The target is dynein light chain from Alveolata.

Target sequence: MFAKRGRFECQGVISLFKNERRSFCEVAQFIKKEFDKAFQGAWHVFVGKHFGAWVTYEAHKLVYFHIGQAGFLIYKHG

Starting nanobody, numbered sequentially along its chain: QVQLVESGGGSVQAGGSLRLSCAASGKTSSIAIMGWFRQAPGKEREGVAALLVRSGVAYYADSVKGRFTVSLDNAKNTVYLQMNSLKPEDTALYYCAAVAVLRDSSGNQSPDKYWGQGTQVTVSA

Here is the predicted structure of the unmutated complex.
């Protein structure tokens, strides 16, 4: 359950690029923060190499792409 | 409503460097993510790098980490891909891409993907 007060610690491979050491959950958090700040509504973000998702989202408010083997699912609901 | 134009492709020997550019125009303030994808002959298109426009946070495919750097010049609405230590397997048509959140005809904000026409990179052994 997505509890408003809960924090789920992220697991995943951190990019070892210079000055950048981030897990998949940290990447997802950055994306969510930017989308919530810049656009209306509540945005939800999944980043990872292997996940399934079954979500309800507002019509046309979903984008999905890969960078390498990492998938990025971004959608609006709420 | 967002247009992307790539440049900077060419031919280079293995170990060499190239810098790709992608100029964005139109509703550029609506761009949230800019990135680079590539497609080699007979292969599926793959994402190479992406950059969050506002924070500058970048993510890279494992195959290019440490060799490629994505960056943004906000004044010119231009994203760059600096490619160092190039290998023959980097040979591909490179596309600039953007995720922008624009209002549709009903006034609803919708994220969508925008693509350039691509620029060829060829790395010979």
């Amino acid at each position: 359950m997505f509890a408003k007060r809960g924090r789920f610690e992220c697991q995943g491979v951190i990019s070892l690029f210079k000055n950048e050491r981030r897990s998949f959950c940290e990447v997802a958090q950055f994306i969510k923060k930017e989308f919530d700040k810049a656009f209306q509504g509540a945005w939800h973000v999944f980043v990872g190499k292997h996940f399934g998702a079954w979500v309800t989202y507002e019509a046309h408010k979903l984008v999905y792409f890969h960078i390498g083997q990492a998938g990025f699912l971004i959608y609006k609901h709420g | 409503q967002v247009q992307l134009v790539e440049s900077g492709g060419g031919s280079v020997q293995a170990g060499g460097s190239l810098r790709l550019s992608c100029a964005a125009s139109g509703k550029t303030s609506s761009i949230a993510i800019m990135g680079w994808f590539r497609q080699a002959p007979g292969k599926e298109r793959e994402g190479v790098a992406a950059l969050l426009v506002r924070s500058g946070v970048a993510y890279y495919a494992d195959s290019v980490k440490g060799r490629f750097t994505v960056s943004l010049d906000n004044a010119k609405n231009t994203v760059y891909l600096q490619m160092n230590s190039l290998k023959p397997e980097d040979t591909a048509l490179y596309y600039c891409a953007a995720v922008a959140v624009l209002r549709d005809s009903s006034g609803n904000q919708s994220p969508d993907k925008y693509w350039g026409q691509g620029t060829q990179v060829t790395v010979s052994a």

All structures and binding effects here are computed estimates that experiments would need to confirm.

## Ala32Asn, Val57Tyr and Lys113His

For the Ala32Asn, Val57Tyr and Lys113His variant, binding probably deteriorates. Asn32 keeps alanine's contacts with target Phe35 and Phe39, while Tyr57 reaches beyond target Phe30 to Arg22 and Val27. His113 loses lysine's hydrogen bond to the backbone of target Tyr64. Placing a polar amide against aromatic rings may be costly, but the effects cannot be separated. The starting design remains the baseline.

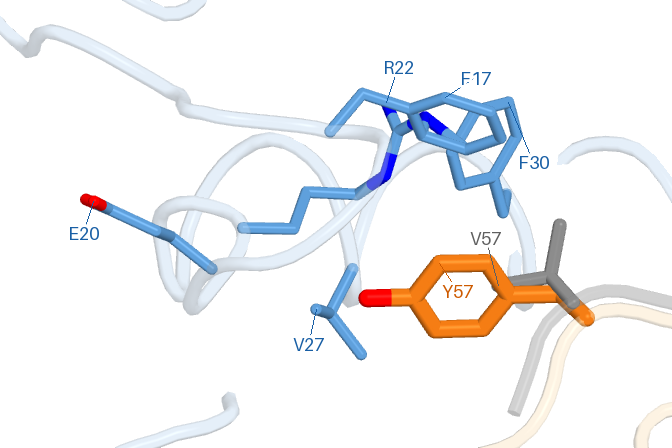
Val57Tyr near target Arg22, Val27 and Phe30, with the old side chain gray, the new one orange and target residues blue. Dashes in these pictures mark polar contacts in a single prediction; only those that persist from model to model count as bonds in the text.

## Ala32Tyr and Leu52Ala

In simulations, the Ala32Tyr and Leu52Ala variant binds far less favorably than the baseline, and no reliable pose emerges. Tyrosine may crowd target Phe35 and Phe39 beside the CDR1 loop, while alanine in CDR2 may be too short to replace leucine against target Phe30, Ile31 and Glu34.

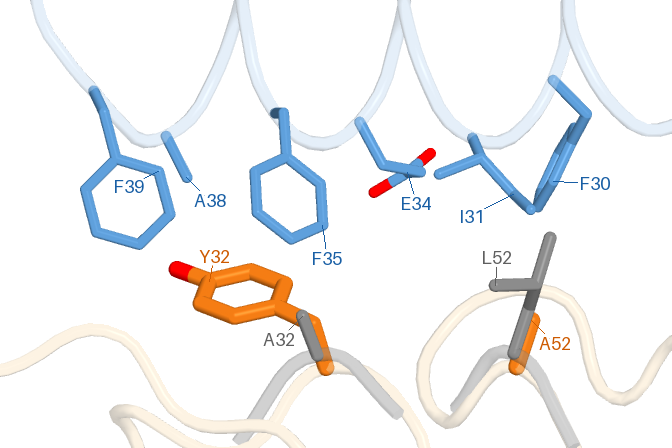
Ala32Tyr and Leu52Ala near target Phe30, Ile31, Phe35 and Phe39.

## Ser110Trp and Lys113Met

Introduced together into CDR3, Ser110Trp and Lys113Met improve predicted binding. Trp110 keeps serine's contact with target His60 and adds Lys76. Met113 gives up the hydrogen bond to target Tyr64 but lies against Phe65 as well as Val63. Added nonpolar contact plausibly helps at either site, and both mutations enter the baseline.

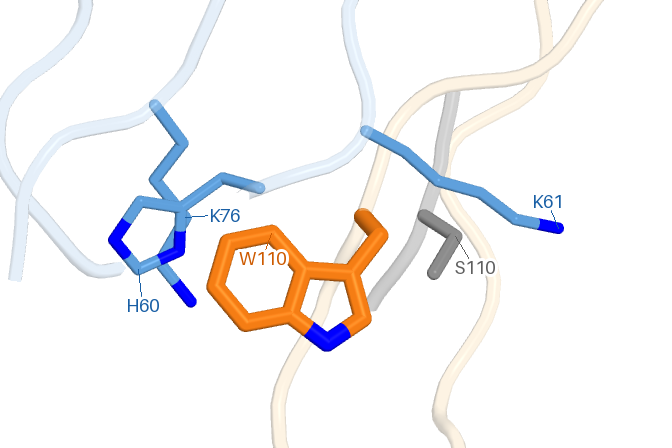
Ser110Trp near target His60, Lys61 and Lys76.

## Gln109Ala

Predicted affinity for the Gln109Ala variant goes down. In CDR3, glutamine rests against target Phe39 and hydrogen-bonds with Gln40 and Lys76, whereas alanine only grazes Lys61 and Lys76. The binder's Ser55 also loses a hydrogen bond to target Glu34. With little to offset these losses, Gln109 stays.

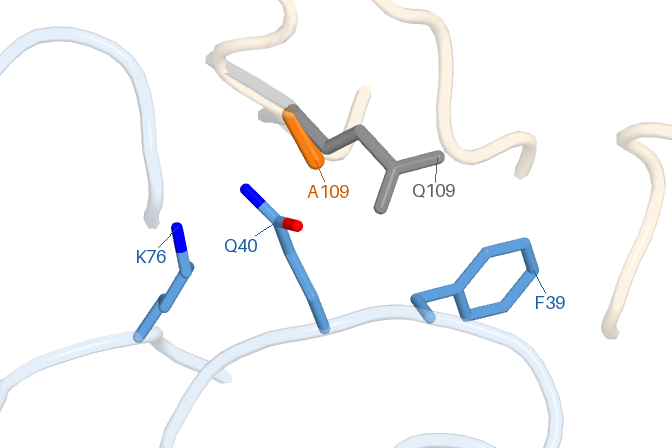
Gln109Ala near target Phe39, Gln40 and Lys76.

## Asn108Arg

For the Asn108Arg variant, binding probably remains about the same. This CDR3 asparagine has no steady partner, and arginine merely brushes target Glu58, forming no salt bridge despite their opposite charges. The baseline is unchanged.

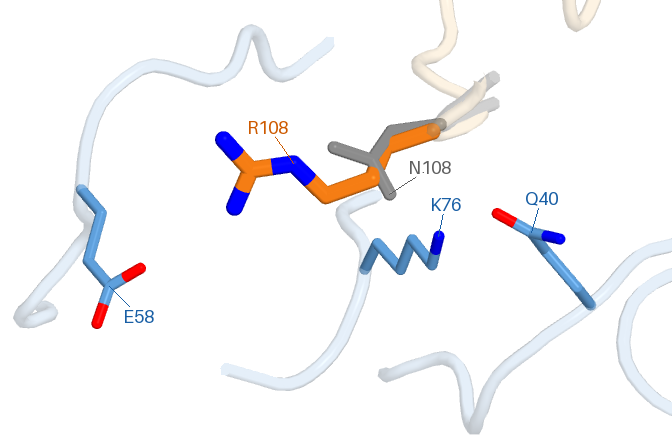
Asn108Arg near target Gln40, Glu58 and Lys76.

## Val99Phe and Trp110Tyr

The modelled Val99Phe and Trp110Tyr variant binds much less favorably than the baseline. Its pose is too uncertain to show why. Phenylalanine may not fit where CDR3's Val99 meets target Val63, and tyrosine may cover target His60 and Lys76 less well than tryptophan.

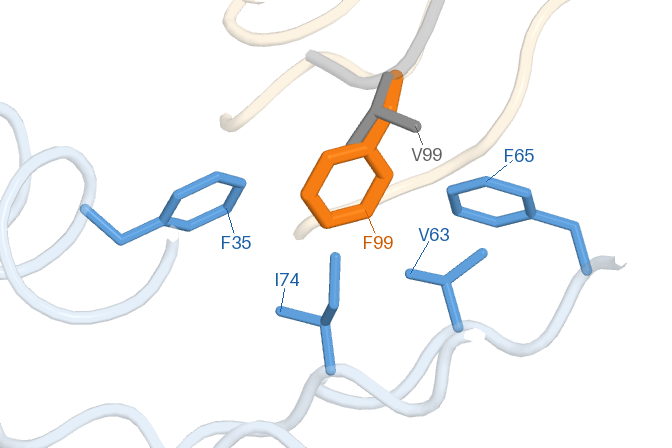
Val99Phe near target Phe35, Val63, Phe65 and Ile74.

## Trp110Ser, Asp112Tyr and Met113Glu

Together, Trp110Ser, Asp112Tyr and Met113Glu impair predicted binding. Ser110 loses the packing against target His60 and Lys76, and Tyr112 still touches target Lys61 but cannot keep aspartate's salt bridge. Glu113 loses target Phe65 and puts a charge beside Val63. Any of these could contribute, and none is kept.

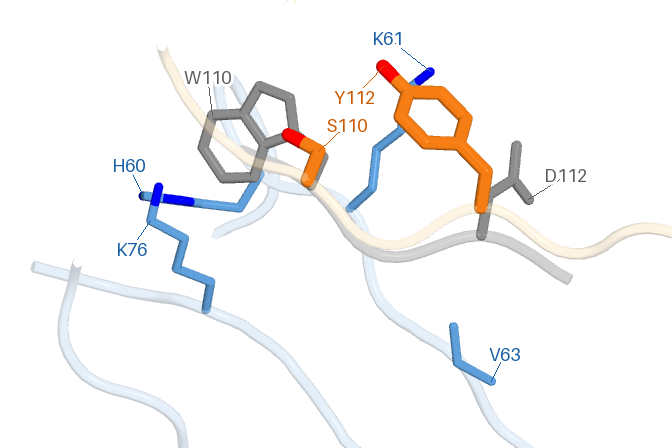
Trp110Ser and Asp112Tyr near target His60, Lys61 and Lys76.

## Ile33Pro, Tyr59Ser and Met113Ser

Predicted affinity for the Ile33Pro, Tyr59Ser and Met113Ser variant falls sharply, with no dependable pose. In the baseline, Ile33 meets target Phe35, Tyr59 meets target Val27 and Phe72, and Met113 meets target Val63 and Phe65. The mutations probably strip hydrophobic contact from all three loops, and proline may also distort CDR1.

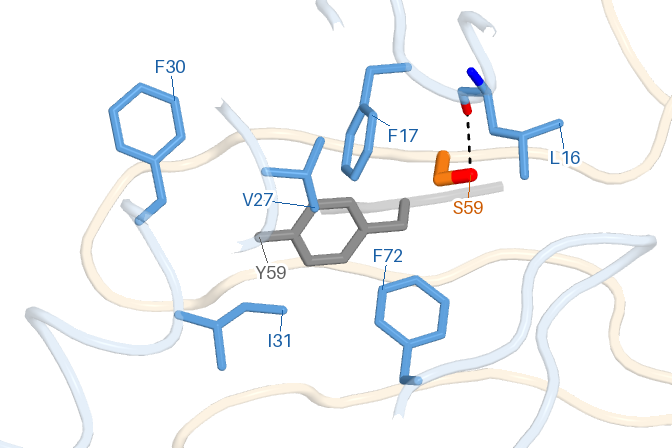
Tyr59Ser near target Val27, Phe30, Ile31 and Phe72.

## Leu52Ile and Asn108Gln

With Leu52Ile and Asn108Gln, binding probably changes little. Ile52 retains target Phe30 and Glu34 but loses Ile31, while Gln108 only skims target Gln40 and Lys76. Target Glu34 trades hydrogen bonds with the binder's Arg54 and Ser55 for a salt bridge with Arg54. A similar aliphatic side chain seems acceptable at position 52, but neither mutation is kept.

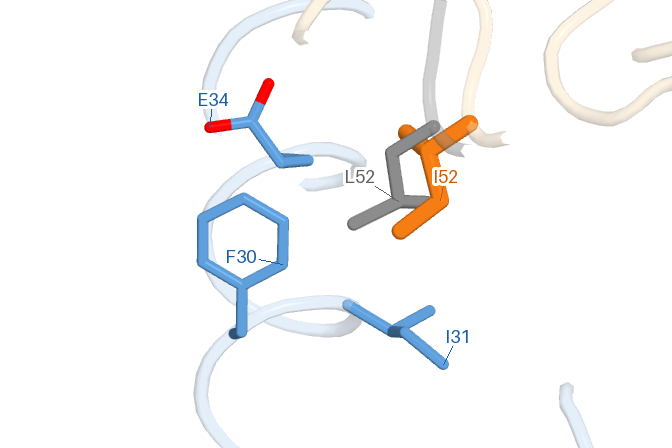
Leu52Ile near target Phe30, Ile31 and Glu34.

## Tyr59Met

In simulations, the Tyr59Met variant binds about as favorably as the baseline. Methionine keeps target Phe72 and exchanges Val27 for Leu16, suggesting that this CDR2 position needs hydrophobic bulk more than a ring or hydroxyl. Tyr59 stays.

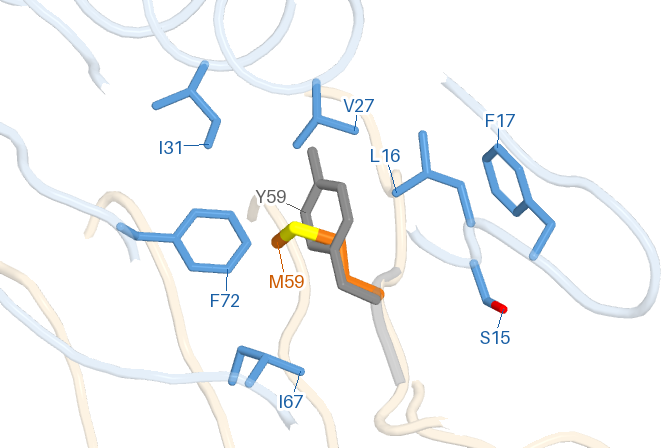
Tyr59Met near target Leu16, Val27 and Phe72.

## Ala50Asp, Tyr59Asp and Asn108Tyr

In this binder, Ala50Asp, Tyr59Asp and Asn108Tyr severely impair predicted binding, leaving no trustworthy pose. In the baseline's CDR2, Ala50 touches target Ile67 and Tyr59 touches target Val27 and Phe72. Burying two carboxylates against that oily surface is probably expensive, although Tyr108 could also contribute.

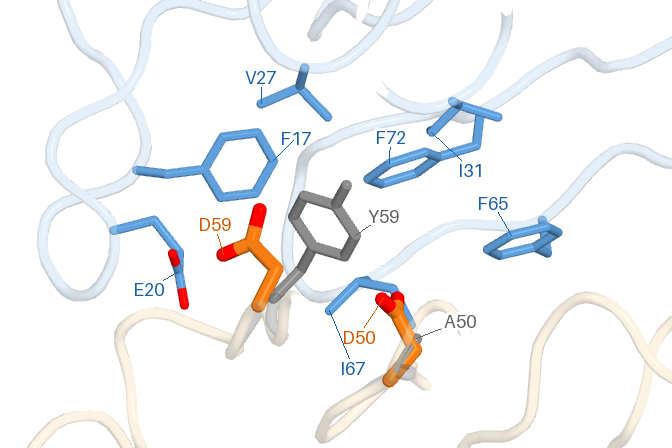
Tyr59Asp and Ala50Asp, laid onto the earlier design's pose, near target Val27, Ile67 and Phe72.

## Leu52Asn and Pro111Ile

Predicted affinity for the Leu52Asn and Pro111Ile variant drops steeply. In CDR3, Ile111 keeps proline's contacts with target Trp43, Lys61 and Val63, adding Phe35, Leu62, Ile74 and a backbone hydrogen bond with His60. Asn52, however, hardly reaches target Phe30, Ile31 and Glu34. Losing leucine's packing may outweigh the new contacts, and the baseline stands.

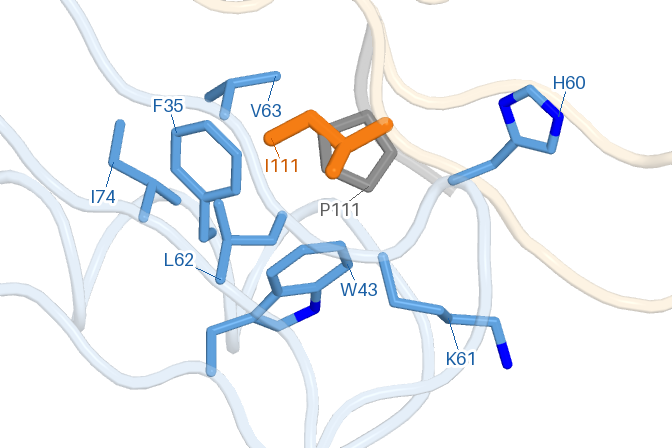
Pro111Ile near target Phe35, Trp43, His60 and Ile74.

## Pro111Met

For the Pro111Met variant, binding probably improves. Methionine reaches the same target residues as isoleucine did, including Phe35, Leu62 and Ile74. It also makes the backbone hydrogen bond with target His60, perhaps using the amide hydrogen that proline lacks. The resemblance points to Leu52Asn as the previous variant's problem, without proving it. Met111 joins the baseline.

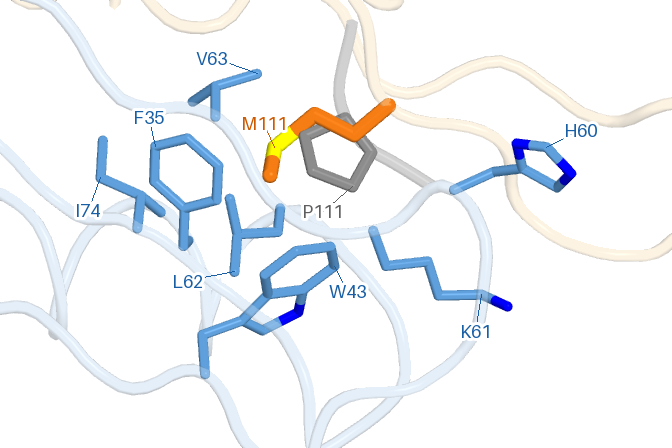
Pro111Met near target Phe35, Trp43, His60 and Ile74.

## Ser55Gly

The modelled Ser55Gly variant binds about as favorably as the new baseline. This CDR2 serine hydrogen-bonds to target Glu34 through both backbone and side chain, while glycine makes only marginal contact. Those bonds may be worth little because water competes for them. Ser55 is retained.

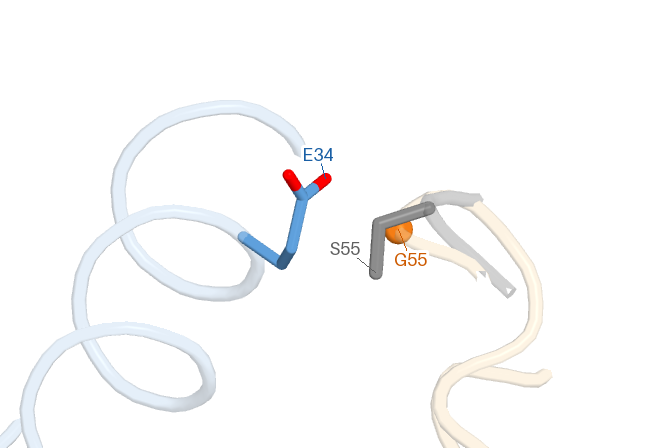
Ser55Gly beside target Glu34.

## Leu52Phe, Gln109Ser and Trp110Glu

Combined, Leu52Phe, Gln109Ser and Trp110Glu greatly weaken predicted binding. Phe52 keeps target Phe30 and Ile31 but loses Glu34. Ser109 retains a backbone hydrogen bond to target Lys61 while losing glutamine's bonds to Gln40 and Lys76. Glu110 still touches target His60, but offers a charged group instead of a broad ring. The cost may be shared, and all three are dropped.

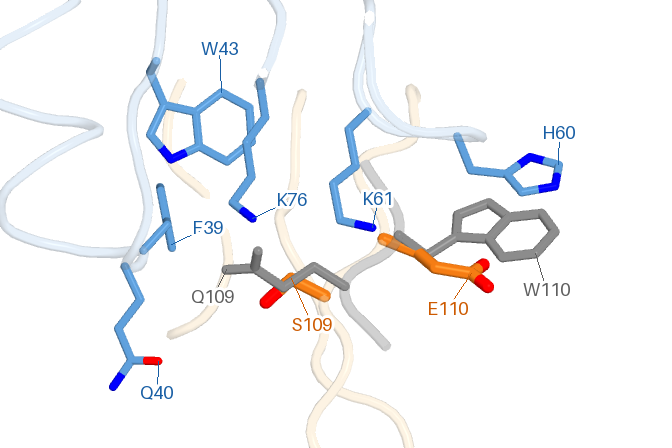
Gln109Ser and Trp110Glu near target Gln40, His60, Lys61 and Lys76.

## Asn108Arg, Gln109Ala and Met111Pro

Predicted affinity for the Asn108Arg, Gln109Ala and Met111Pro variant goes up. Arg108 settles against target Ala59. Ala109 gives up glutamine's hydrogen bonds, but its backbone bonds to target Glu58 and it touches Lys76. The restored Pro111 loses target Phe35, Lys61, Ile74 and the His60 bond, keeps Trp43, Leu62 and Val63, and adds Tyr75.

With proline at 111, Asn108Arg alone was neutral and Gln109Ala alone was unfavorable. Their success together suggests that the loop adopts an arrangement neither supports separately. This variant becomes the baseline.

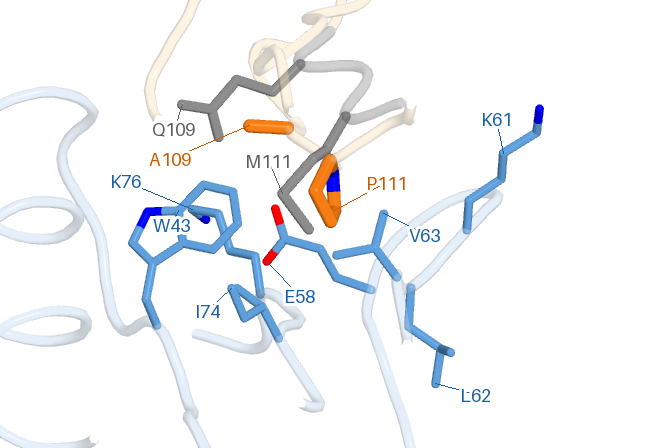
Met111Pro and Gln109Ala near target Trp43, Glu58, Val63 and Lys76.

## What the target wants

That last variant is the best overall, with predicted binding far better than at the start. It carries Asn108Arg, Gln109Ala, Ser110Trp and Lys113Met.

Final sequence: QVQLVESGGGSVQAGGSLRLSCAASGKTSSIAIMGWFRQAPGKEREGVAALLVRSGVAYYADSVKGRFTVSLDNAKNTVYLQMNSLKPEDTALYYCAAVAVLRDSSGRAWPDMYWGQGTQVTVSA

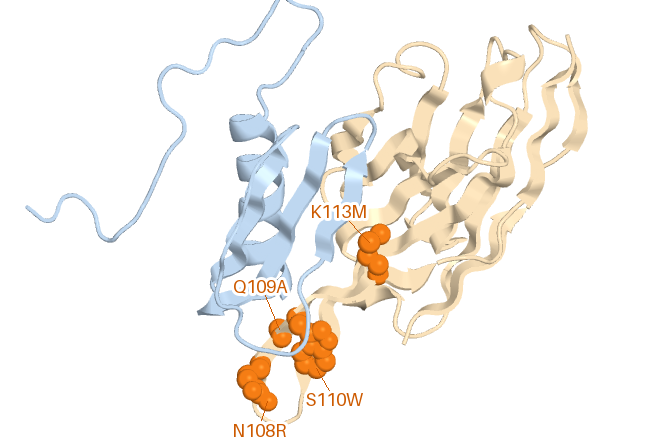
The final complex, with the target pale blue, the binder pale orange and side chains that differ from the start as orange spheres.

The predictions favor hydrophobic coverage of both the target's helical face and its strands. On the helical side, the binder's Ala32, Ile33 and Val101 gather around target Phe35, and Leu52 covers target Phe30 and Ile31. Leucine or isoleucine appears to suit position 52. On the strands, the binder's Phe37, Ala50 and Tyr59 surround target Ile67, with methionine an acceptable substitute at 59. Framework Gly47 adds backbone hydrogen bonds with target His66 and Gly68.

In CDR3, the favored combination has a broad aromatic Trp110 against target His60, an acidic Asp112 paired with target Lys61, and a nonpolar Met113 on target Val63 and Phe65. Position 111 suits a nonpolar residue beside target Trp43, and the choice depends on its neighbors: methionine is favored with Asn108 and Gln109, while the best design pairs proline with Arg108 and Ala109.

The predictions disfavor variants that put charged or small polar residues on the hydrophobic contacts at 50, 52, 59 and 113, add large rings at 32 or 99, or replace Trp110. Each warning comes from combined mutations, so none isolates a single position. Overall, preserving nonpolar packing appears to matter more than keeping every hydrogen bond, and neighboring loop mutations are best judged together.